Review of an antibody Fv series against a bacterial immunity protein

The target is Immunity protein 8 of a polymorphic toxin system, from unclassified Frondihabitans; the chain shown may be one domain of it. Immunity proteins of this kind protect bacteria from toxins.

Target sequence: MTSQWTVQRFFDEIVPSAVLPAIATLLTPSERASVRIRIVDWEGADVSGETPIGENELMLEVTVLGEACGQYLFAPESVEEFERRFYNGLQDFISESTFGWGQLRGPVLPLSLDES

The binder is an antibody Fv, a heavy variable domain (H:) paired with a light variable domain (L:). Residues are numbered sequentially along each chain, not by an antibody numbering scheme.

Starting design: VH: EVKLHQSGAELVNPGASVKISCKAPGYPFTIIYIEWVKQRPGHGLEWIGEIQLKYGETNYNEKFKDKATFTADTSSNTAYMQLSSLTSDDSAVYYCAKDNFKYWGQGTTVTVSS VL: DIELTQSPSSMYASLGERVTITCKASQDIGKDLNWFQQKPGKSPKTLIYHASLLKDGVPSRFSGSGSGQDYSLIISSLEFEDMGIYYCLQTYSFPLTFGGGTKLELK

The predicted pose of the binder on its target:
Amino acid sequence: MTSQWTVQRFFDEIVPSAVLPAIATLLTPSERASVRIRIVDWEGADVSGETPIGENELMLEVTVLGEACGQYLFAPESVEEFERRFYNGLQDFISESTFGWGQLRGPVLPLSLDES
Amino acid sequence: EVKLHQSGAELVNPGASVKISCKAPGYPFTIIYIEWVKQRPGHGLEWIGEIQLKYGETNYNEKFKDKATFTADTSSNTAYMQLSSLTSDDSAVYYCAKDNFKYWGQGTTVTVSS
Amino acid sequence: DIELTQSPSSMYASLGERVTITCKASQDIGKDLNWFQQKPGKSPKTLIYHASLLKDGVPSRFSGSGSGQDYSLIISSLEFEDMGIYYCLQTYSFPLTFGGGTKLELK
């Protein structure tokens, strides 16, 4: 992702290609149906779809069964780097959550794509 | 306040099709799954399937894969279920639900005439 | 498919009584179980999700417990408005499946 990416473009292109597959892999139907996704600024406020990713301190907030985790949105960051970082972050969040405490769900991904 | 509004009752002929709507409140940048449920008198509740309202991902109960077809209109936050080749076994109340079944629509009664 | 067995299928209870309704799954469902109440002519109303989490606005006399295959809905002190049919639903794996229901009637 570069500074030319907007919040709207992230939801149109990144969510279905990176976020939804990770959710489908790591969450049960119940947990997945409860998911809420927000993009927030450094104060926790919602931002407009026109907000540039790279020019703001933005966080992707994911809520599952009422518990939330957050991941910073970086620019530049490739979509593939984001996908891996999101998957690993969600996996870690689940193991620390009340609903998934101590569980290691799904396959463990490589730390870097160049290690493949 | 969080309300699902379903389309009105339908009286239809055997062999016809019907399309039921379920309108959800619109919030930007949300993931919403709409669940569809069938209830016949004396037969309890059956899950038909679900659709992701923004991106169109679907999951069908195998029992209903040849009966029900889900679509969605993202601009109006409305999910649709089409039921085809109607028989008397399709006479039921149909519900939509969202947010892990926390919220339910008011139901749509479909009556297939004999 | 995961089968849910509710017990009892129907029961009578007095006002103020403690009522317990059970739901047994054919396999471990990881607390992915919801409880609903349905009154005649009305849509289902969600009481409990994730086995034990009370939906906002549901009276505190309702509670849920269980894990693995065995789950219970408890009404600590029955009130007149609690009459109806109670269903469980597993949301652990597709296809999602409902229990057969428990009809609760005033004695």

All the structures here are models, and every verdict on binding is a prediction read from a modelled interface, not a measurement.

In its modelled pose, the starting design sat across two helical stretches of the target and the loop and strand beside them. The heavy chain covered the first helical stretch. H:Y55, in CDR-H2, packed on the target's V15, P16 and L20 and made an H-bond to the backbone of its F11, while H:F29 and H:I31, in CDR-H1, lay against mostly apolar target surface nearby. The heavy chain also surrounded the target's R32: H:E50 and H:E57 formed salt bridges with it and H:Y33 packed on it. H:K54 paired with the target's D12. The light chain covered the start of the second helical stretch. L:T91 bonded to the target's S30, L:Y92 packed on T28, and L:F94 and L:L96 packed on P29. L:Y49 and L:H50 reached the target's L65. One feature looked awkward: L:D32 made an H-bond to the target's T28 but lay close to E31, which carries the same negative charge.

1. The first mutant carried L:T91S, in CDR-L3 at the center of the light chain's contact with the target's S30. Its predicted binding was improved, and it became the parent. The contacts do not show why. Threonine had joined S30 through a backbone-to-backbone H-bond and a further H-bond, and had packed on it; serine did all of the same. Serine is threonine without a methyl group, so the smaller side chain may simply have fitted more easily, but that is an inference.

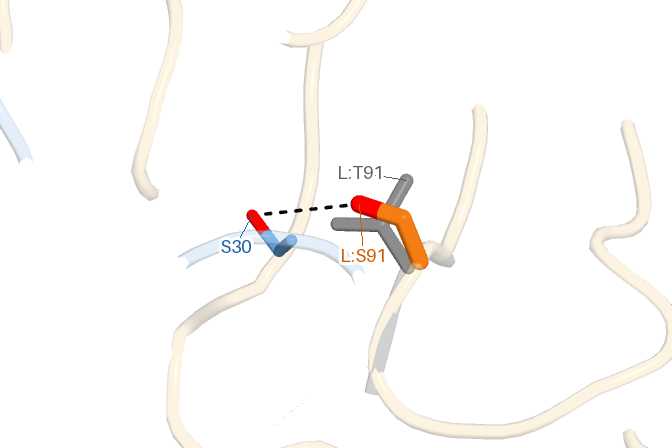
L:T91S beside the target's S30, with the old side chain in gray, the new one in orange and the target residue in blue. In every panel, a dashed line is a polar contact in that particular model; the text goes by what most predictions agree on, which may be fewer bonds.

2. The next mutant combined H:Y55W, in CDR-H2, with H:N100K, in CDR-H3. It is expected to be a much weaker binder, and the parent was kept. In the parent, H:Y55 bonded to the backbone of the target's F11 and packed on F11, V15, P16 and L20, while H:N100 bonded to S30 and packed on S30 and A33. The mutant could not be placed reliably on the target, so its own contacts cannot be read. Tryptophan is bulkier than tyrosine and lacks its hydroxyl, and lysine brings a positive charge in place of a neutral amide. Either change could have done the harm, and this mutant does not separate them.

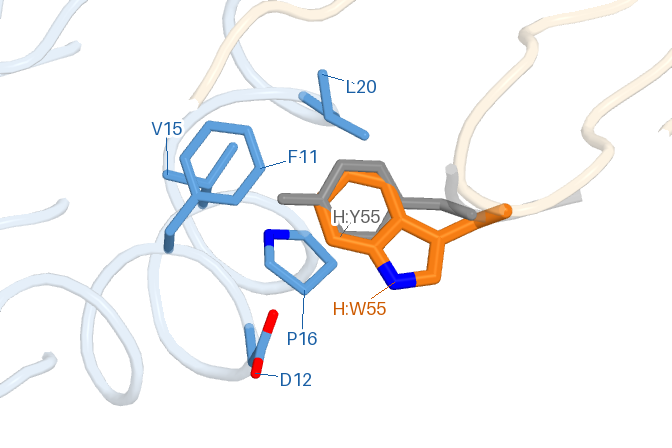
H:Y55W near the target's F11, D12, V15, P16 and L20.

3. H:Y27F, in CDR-H1, was then paired with L:S93A, in CDR-L3. Predicted binding was essentially unchanged, and the parent stayed in place. Both substitutions remove a hydroxyl group. H:27 had no lasting contact with the target as tyrosine or as phenylalanine, and L:93 only grazed P29 as serine or as alanine. Elsewhere, H:Y33 lost its H-bond to the target's R32, with no visible penalty overall. The likely reading is that neither hydroxyl was doing much for the interface.

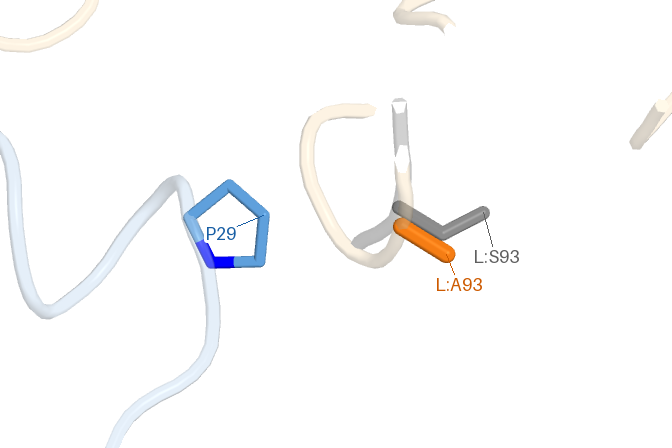
L:S93A near the target's P29.

4. Two residues facing the target's R32 were changed together: H:Y33H, in CDR-H1, and H:E50Y, in CDR-H2. The pair is predicted to be strongly deleterious, so the parent was retained. H:Y33 had packed on R32 and bonded to it, and H:E50 had held it in a salt bridge. Afterwards, H:H33 made only slight contact with R32 and A33, and H:Y50 only slight contact with R32. The salt bridge from H:K54 to the target's D12 also disappeared, as did the packing of L:D32 on T28, although H:N100 gained a backbone-to-backbone H-bond with A33. A plausible cause is the loss of negative charge opposite an arginine, though the share owed to H:Y33H remains open.

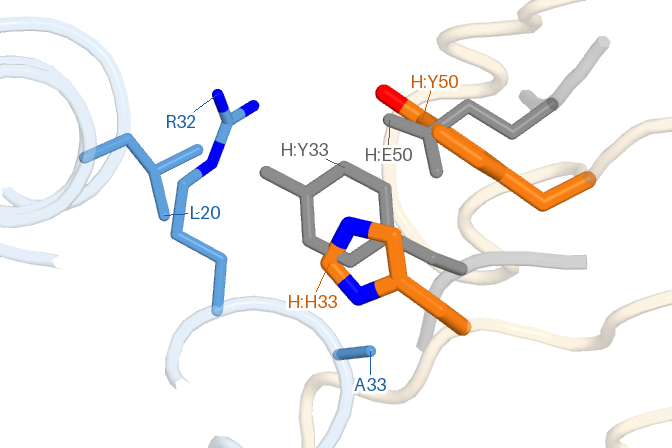
H:Y33H and H:E50Y around the target's L20, R32 and A33.

5. This mutant joined H:F101Y, in CDR-H3, to L:S91T, which put back the threonine of the starting design. Predicted binding was reduced, and the parent, with serine at L:91, carried on. H:101 had no steady contact with the target before or after. L:T91 kept the same bonds to S30 and the same packing as serine. The contacts therefore offer no explanation. The result agrees with the earlier preference for serine at L:91, but the change at H:101 came with it and may have contributed.

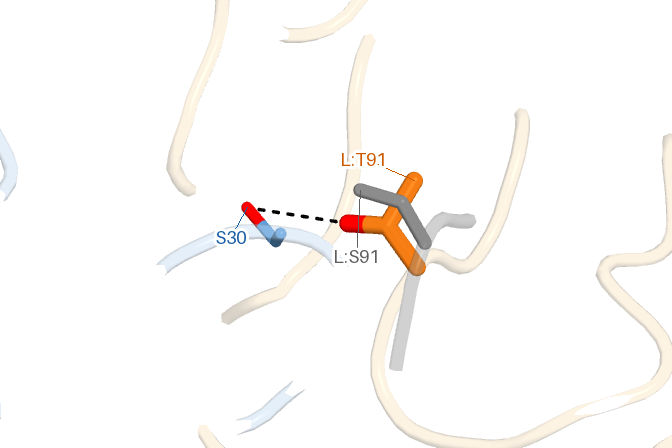
L:S91T beside the target's S30.

6. L:H50T, in CDR-L2, was tried alone. The mutant is expected to be a weaker binder, and the parent did not change. L:H50 had packed on the target's L65; L:T50 made only slight contact with L65 and F99. At a distance, H:N100 lost its H-bond to S30, and H:K98 came near R36, another positive charge. Threonine is smaller than histidine and has no ring, so it probably covered L65 less well.

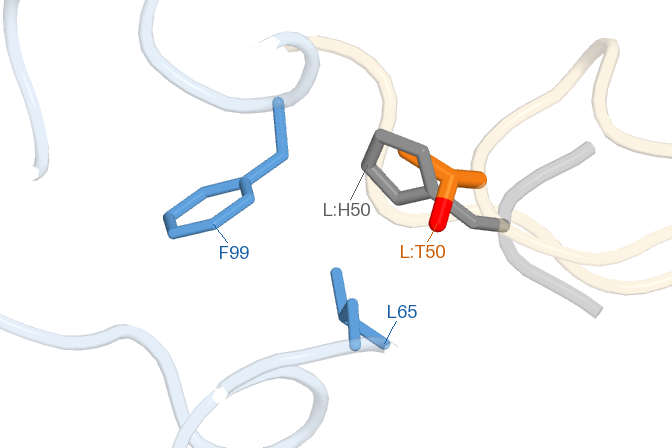
L:H50T near the target's L65 and F99.

7. L:F94I, in CDR-L3, was also tested by itself. It is predicted to be deleterious, and the parent stayed. Phenylalanine had packed on the target's P29, and isoleucine still did. Since both side chains are apolar and both touched the same residue, greasiness alone does not seem to be enough here. The inference is that the flat aromatic ring suits this proline better than a branched aliphatic chain.

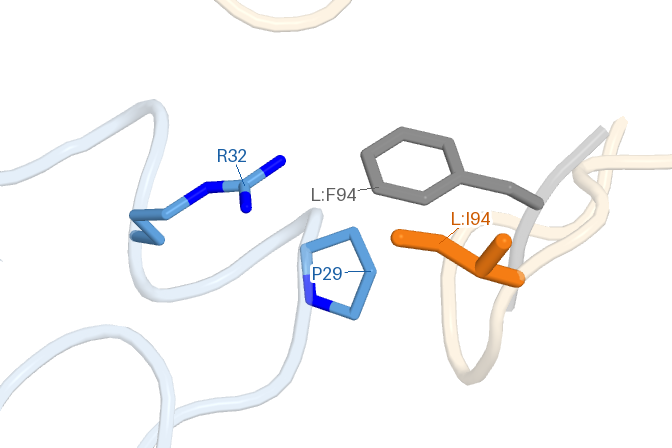
L:F94I near the target's P29 and R32.

8. H:Y33H returned, this time with L:Y92D in CDR-L3. Predicted binding was greatly reduced, and the parent remained. Before the change, H:Y33 packed on the target's R32 and bonded to it, while L:Y92 packed on T28. The mutant had no dependable modelled pose, so nothing can be said about its new contacts. Aspartate is small, charged and without a ring, and it probably could not replace the packing of tyrosine on T28. How much of the loss came from H:Y33H is unknown, because that substitution has again been seen only with a partner.

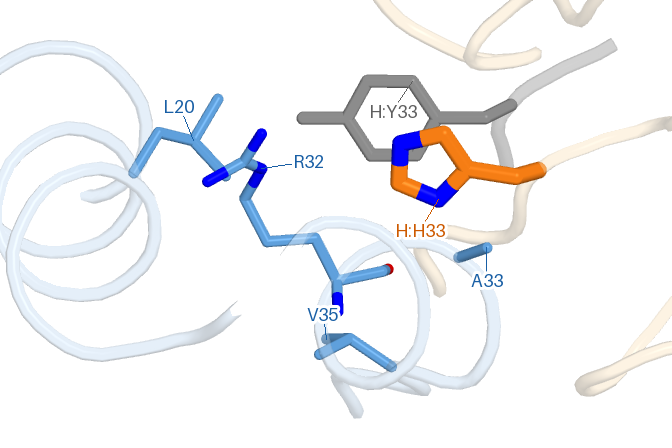
H:Y33H near the target's L20, R32, A33 and V35.

9. H:D99G changed a CDR-H3 residue at the edge of the contact. Despite that modest position, the mutant is expected to be a much weaker binder, and the parent was kept. Both aspartate and glycine made only slight contact with the target's A33, and no other contact change accounts for the result. Glycine has no side chain and allows the backbone more freedom, so the loop may have held its shape less well. That is a guess about the binder, not something the contacts show.

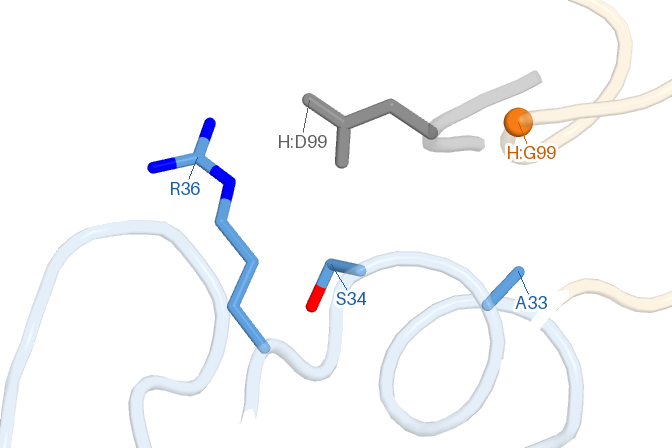
H:D99G near the target's A33, S34 and R36.

10. L:F94P came back to the CDR-L3 position that faces the target's P29. The substitution is predicted to be strongly deleterious, a larger loss than with isoleucine, and the parent was unchanged. Proline still packed on P29, while H:Y33 lost its H-bond to R32. That H-bond had also vanished in the neutral mutant with H:Y27F and L:S93A, so it is unlikely to explain the whole drop. As with isoleucine, the aromatic ring was gone, which is the simplest reason that fits both results.

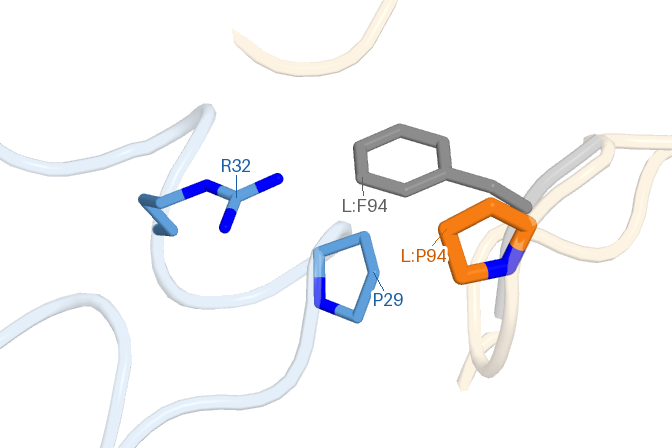
L:F94P near the target's P29 and R32.

11. H:Y55W was tried again, now with L:D32H in CDR-L1. This mutant too is expected to be a far weaker binder, and the parent stood. Here the pose could be read. H:W55 packed on the same F11, V15, P16 and L20 as tyrosine but no longer bonded to the backbone of F11. L:H32 exchanged an H-bond to T28 for one to E31, which removed the clash of like charges. New contacts from H:F29, H:Y33 and H:N100 did not rescue the mutant. The lost H-bond at H:55 is a reasonable suspect, but the two substitutions cannot be told apart.

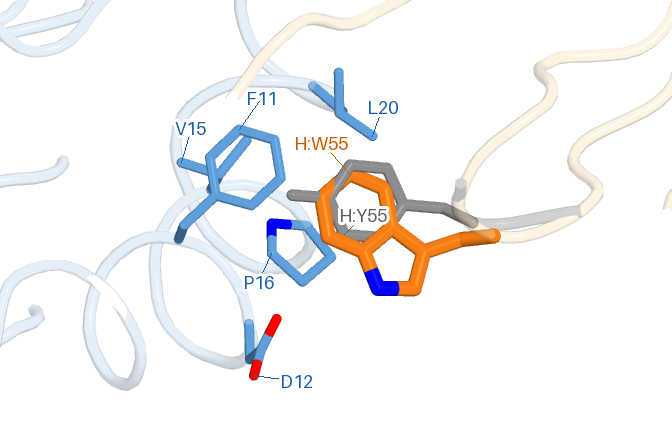
H:Y55W near the target's F11, D12, V15, P16 and L20.

12. H:Q52N, in CDR-H2, was combined with L:Y49L, a framework residue beside CDR-L2. Predicted binding was improved, and the mutant became the new parent, carrying both substitutions. The contacts do not explain the gain. H:Q52 had no steady contact, and H:N52 only grazed the target's L20. L:Y49 had touched L65 lightly, and L:L49 no longer did so steadily. The H-bond from H:Y33 to R32 and the salt bridge from H:K54 to D12 were even lost. The credit belongs to the pair, with no way to divide it.

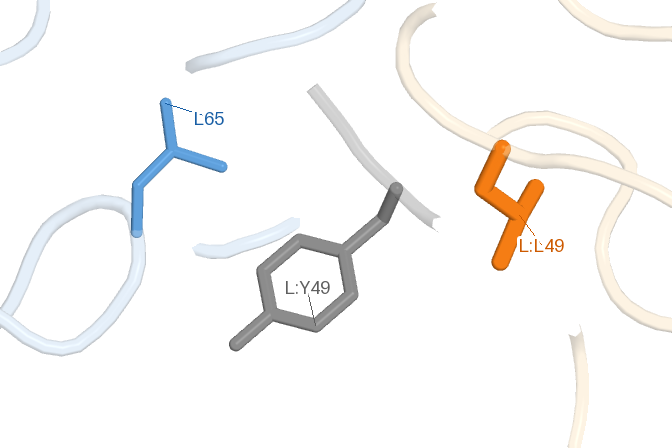
L:Y49L near the target's L65.

13. H:I32D, in CDR-H1, was joined by L:H50Y, in CDR-L2. The mutant is expected to be a stronger binder, and it took over as the parent with both substitutions. H:32 had no steady contact with the target in either form. At L:50, histidine had only grazed S30 and L65, whereas tyrosine packed on both and made an H-bond to the backbone of S30. H:T30 also came to pack on I37, H:I31 on R32 and H:N100 on A33, although H:I31 let go of I37. Tyrosine offers a larger ring and a hydroxyl, which probably helped, but a contribution from H:I32D cannot be excluded.

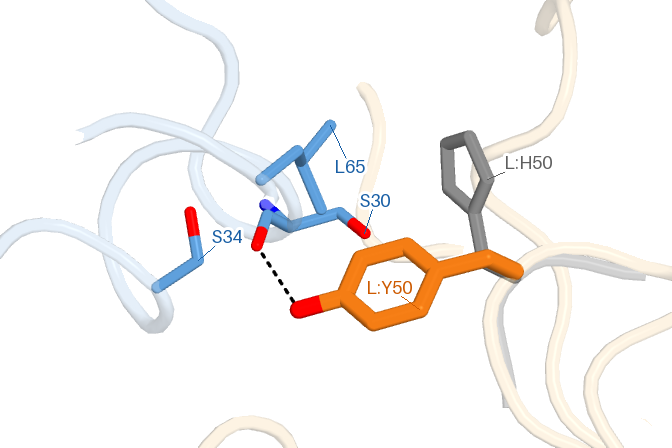
L:H50Y near the target's S30, S34 and L65.

14. L:D32P, in CDR-L1, was paired with L:L96I, in CDR-L3. Predicted binding was sharply reduced, and the parent was retained. L:D32 had bonded to the target's T28 and S30 and packed on both, in spite of the nearby like charge of E31, while L:L96 had packed on P29. The model gave no trustworthy placement for the mutant. Proline's side chain cannot form the H-bonds that aspartate made, which may be the main loss; the part played by the milder change at L:96 is unresolved.

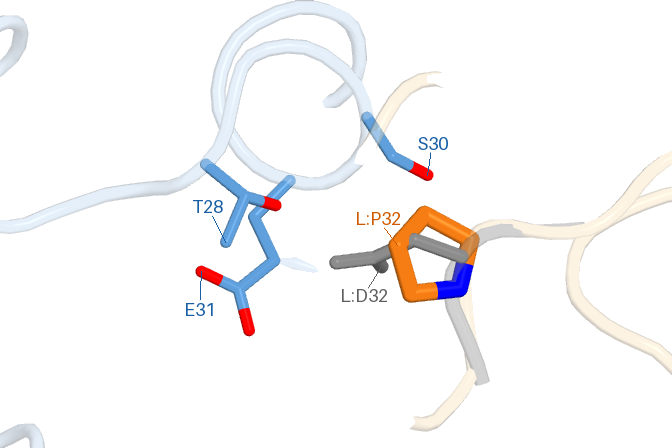
L:D32P, with the variant laid onto the earlier design's pose, near the target's T28, S30 and E31.

15. Neighboring CDR-H3 residues were changed in H:D99F plus H:N100L. The mutant is expected to be a weaker binder, so the parent went forward unaltered. H:F99, like the aspartate before it, made only slight contact with A33. H:L100 kept its packing on S30 and A33 and added P29, but lost the H-bond to S30. H:F29 shifted as well, gaining a backbone-to-backbone H-bond with I37. Leucine has no polar group with which to replace the asparagine's H-bond, a likely part of the loss, though H:D99F may have added to it.

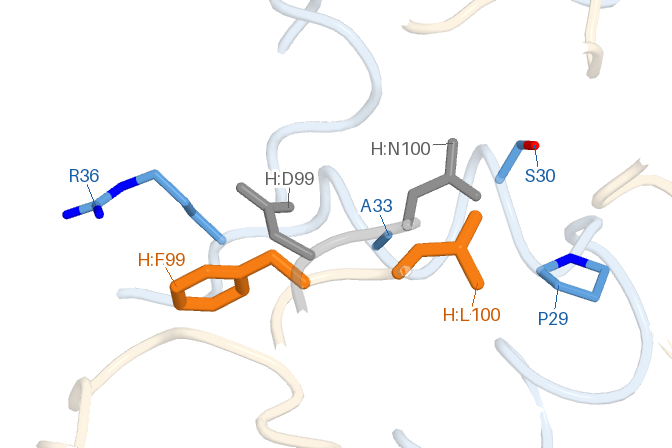
H:N100L and H:D99F near the target's P29, S30, A33 and R36.

16. In CDR-H1, H:T30I and H:I31Y were introduced together. Predicted binding was reduced, and the parent held its place. On contacts alone this is surprising. H:I30 packed on F11 as well as I37, and H:Y31 kept the packing of isoleucine on L20, R32 and V35 while adding I23 and I37. The extra contact did not bring better predicted binding, and the modelled contacts do not say why. Bulkier side chains may have cost something in fit, but this remains uncertain.

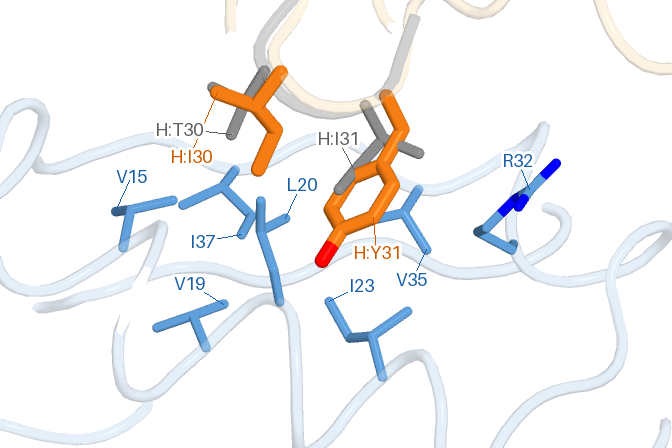
H:I31Y and H:T30I near the target's V15, V19, L20, I23, R32, V35 and I37.

17. H:Y55R, in CDR-H2, was combined with L:Y50R, in CDR-L2. The pair is predicted to be strongly deleterious, and the parent was not replaced. H:R55 bonded to the backbone of P16 instead of F11, and packed on L20 and P21 instead of V15, P16 and L20. L:R50 still bonded to S30 but packed only on L65. H:T30 lost its packing on I37, and H:I31 its packing on R32. Arginine is charged and has no aromatic ring, so it was probably a poor stand-in for tyrosine on this largely apolar surface, though the two positions were not separated.

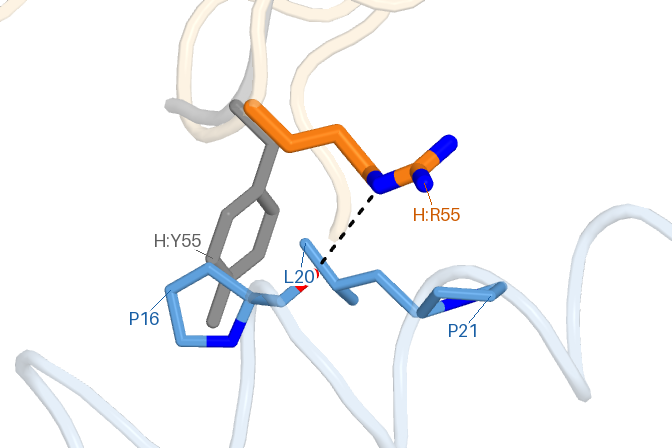
H:Y55R, with the old binder laid onto the new pose, near the target's P16, L20 and P21.

The best design overall was therefore the mutant that introduced H:I32D and L:H50Y. It also carried L:T91S, H:Q52N and L:Y49L from earlier rounds. It is predicted to be a far stronger binder than the starting design, with a confidently modelled interface.

Final design: VH: EVKLHQSGAELVNPGASVKISCKAPGYPFTIDYIEWVKQRPGHGLEWIGEINLKYGETNYNEKFKDKATFTADTSSNTAYMQLSSLTSDDSAVYYCAKDNFKYWGQGTTVTVSS VL: DIELTQSPSSMYASLGERVTITCKASQDIGKDLNWFQQKPGKSPKTLILYASLLKDGVPSRFSGSGSGQDYSLIISSLEFEDMGIYYCLQSYSFPLTFGGGTKLELK

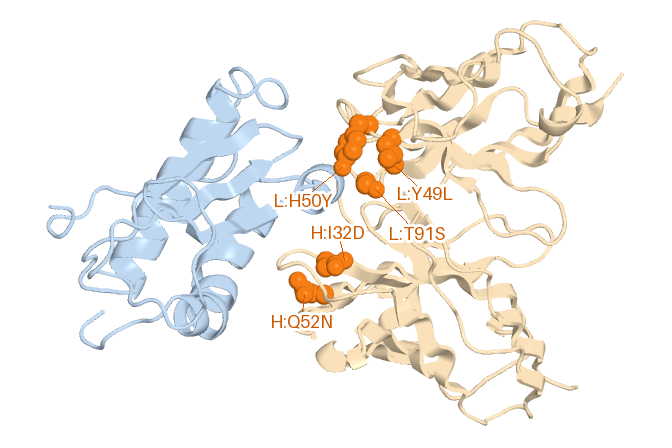
The whole final complex, with the target in pale blue, the binder in pale orange and the side chains that differ from the start as orange spheres.

What this target wants from a binder, as far as the predictions go, is an aromatic and polar surface with negative charge placed at one point. On the heavy chain, they favor tyrosine at H:55, where it can pack on V15, P16 and L20 and bond to the backbone of F11; tryptophan and arginine both fared badly there, though always with a partner. Around the target's R32, they favor keeping H:E50 for its charge and H:Y33 for its packing, with the caveat that neither was changed alone. Asparagine at H:100 suits S30 and A33, while lysine and leucine came out worse in paired mutants. H:D99 is best left alone: glycine by itself was costly in the predictions, even with little direct contact to lose.

On the light chain, the clearest lesson is the aromatic ring at L:F94 against P29, since isoleucine and proline each weakened predicted binding on their own. Serine is favored at L:91, and tyrosine at L:50, where it reaches both S30 and L65; threonine there was probably too small, and arginine did poorly in a pair. Aspartate at L:32 appears worth keeping for its H-bonds to T28 and S30 despite its closeness to E31, and tyrosine at L:92 for its packing on T28, though both rest on paired mutants. The main things to avoid are trading these rings for small, aliphatic or charged side chains, removing negative charge near R32, and assuming that more contact, as with H:T30I plus H:I31Y, must improve predicted binding.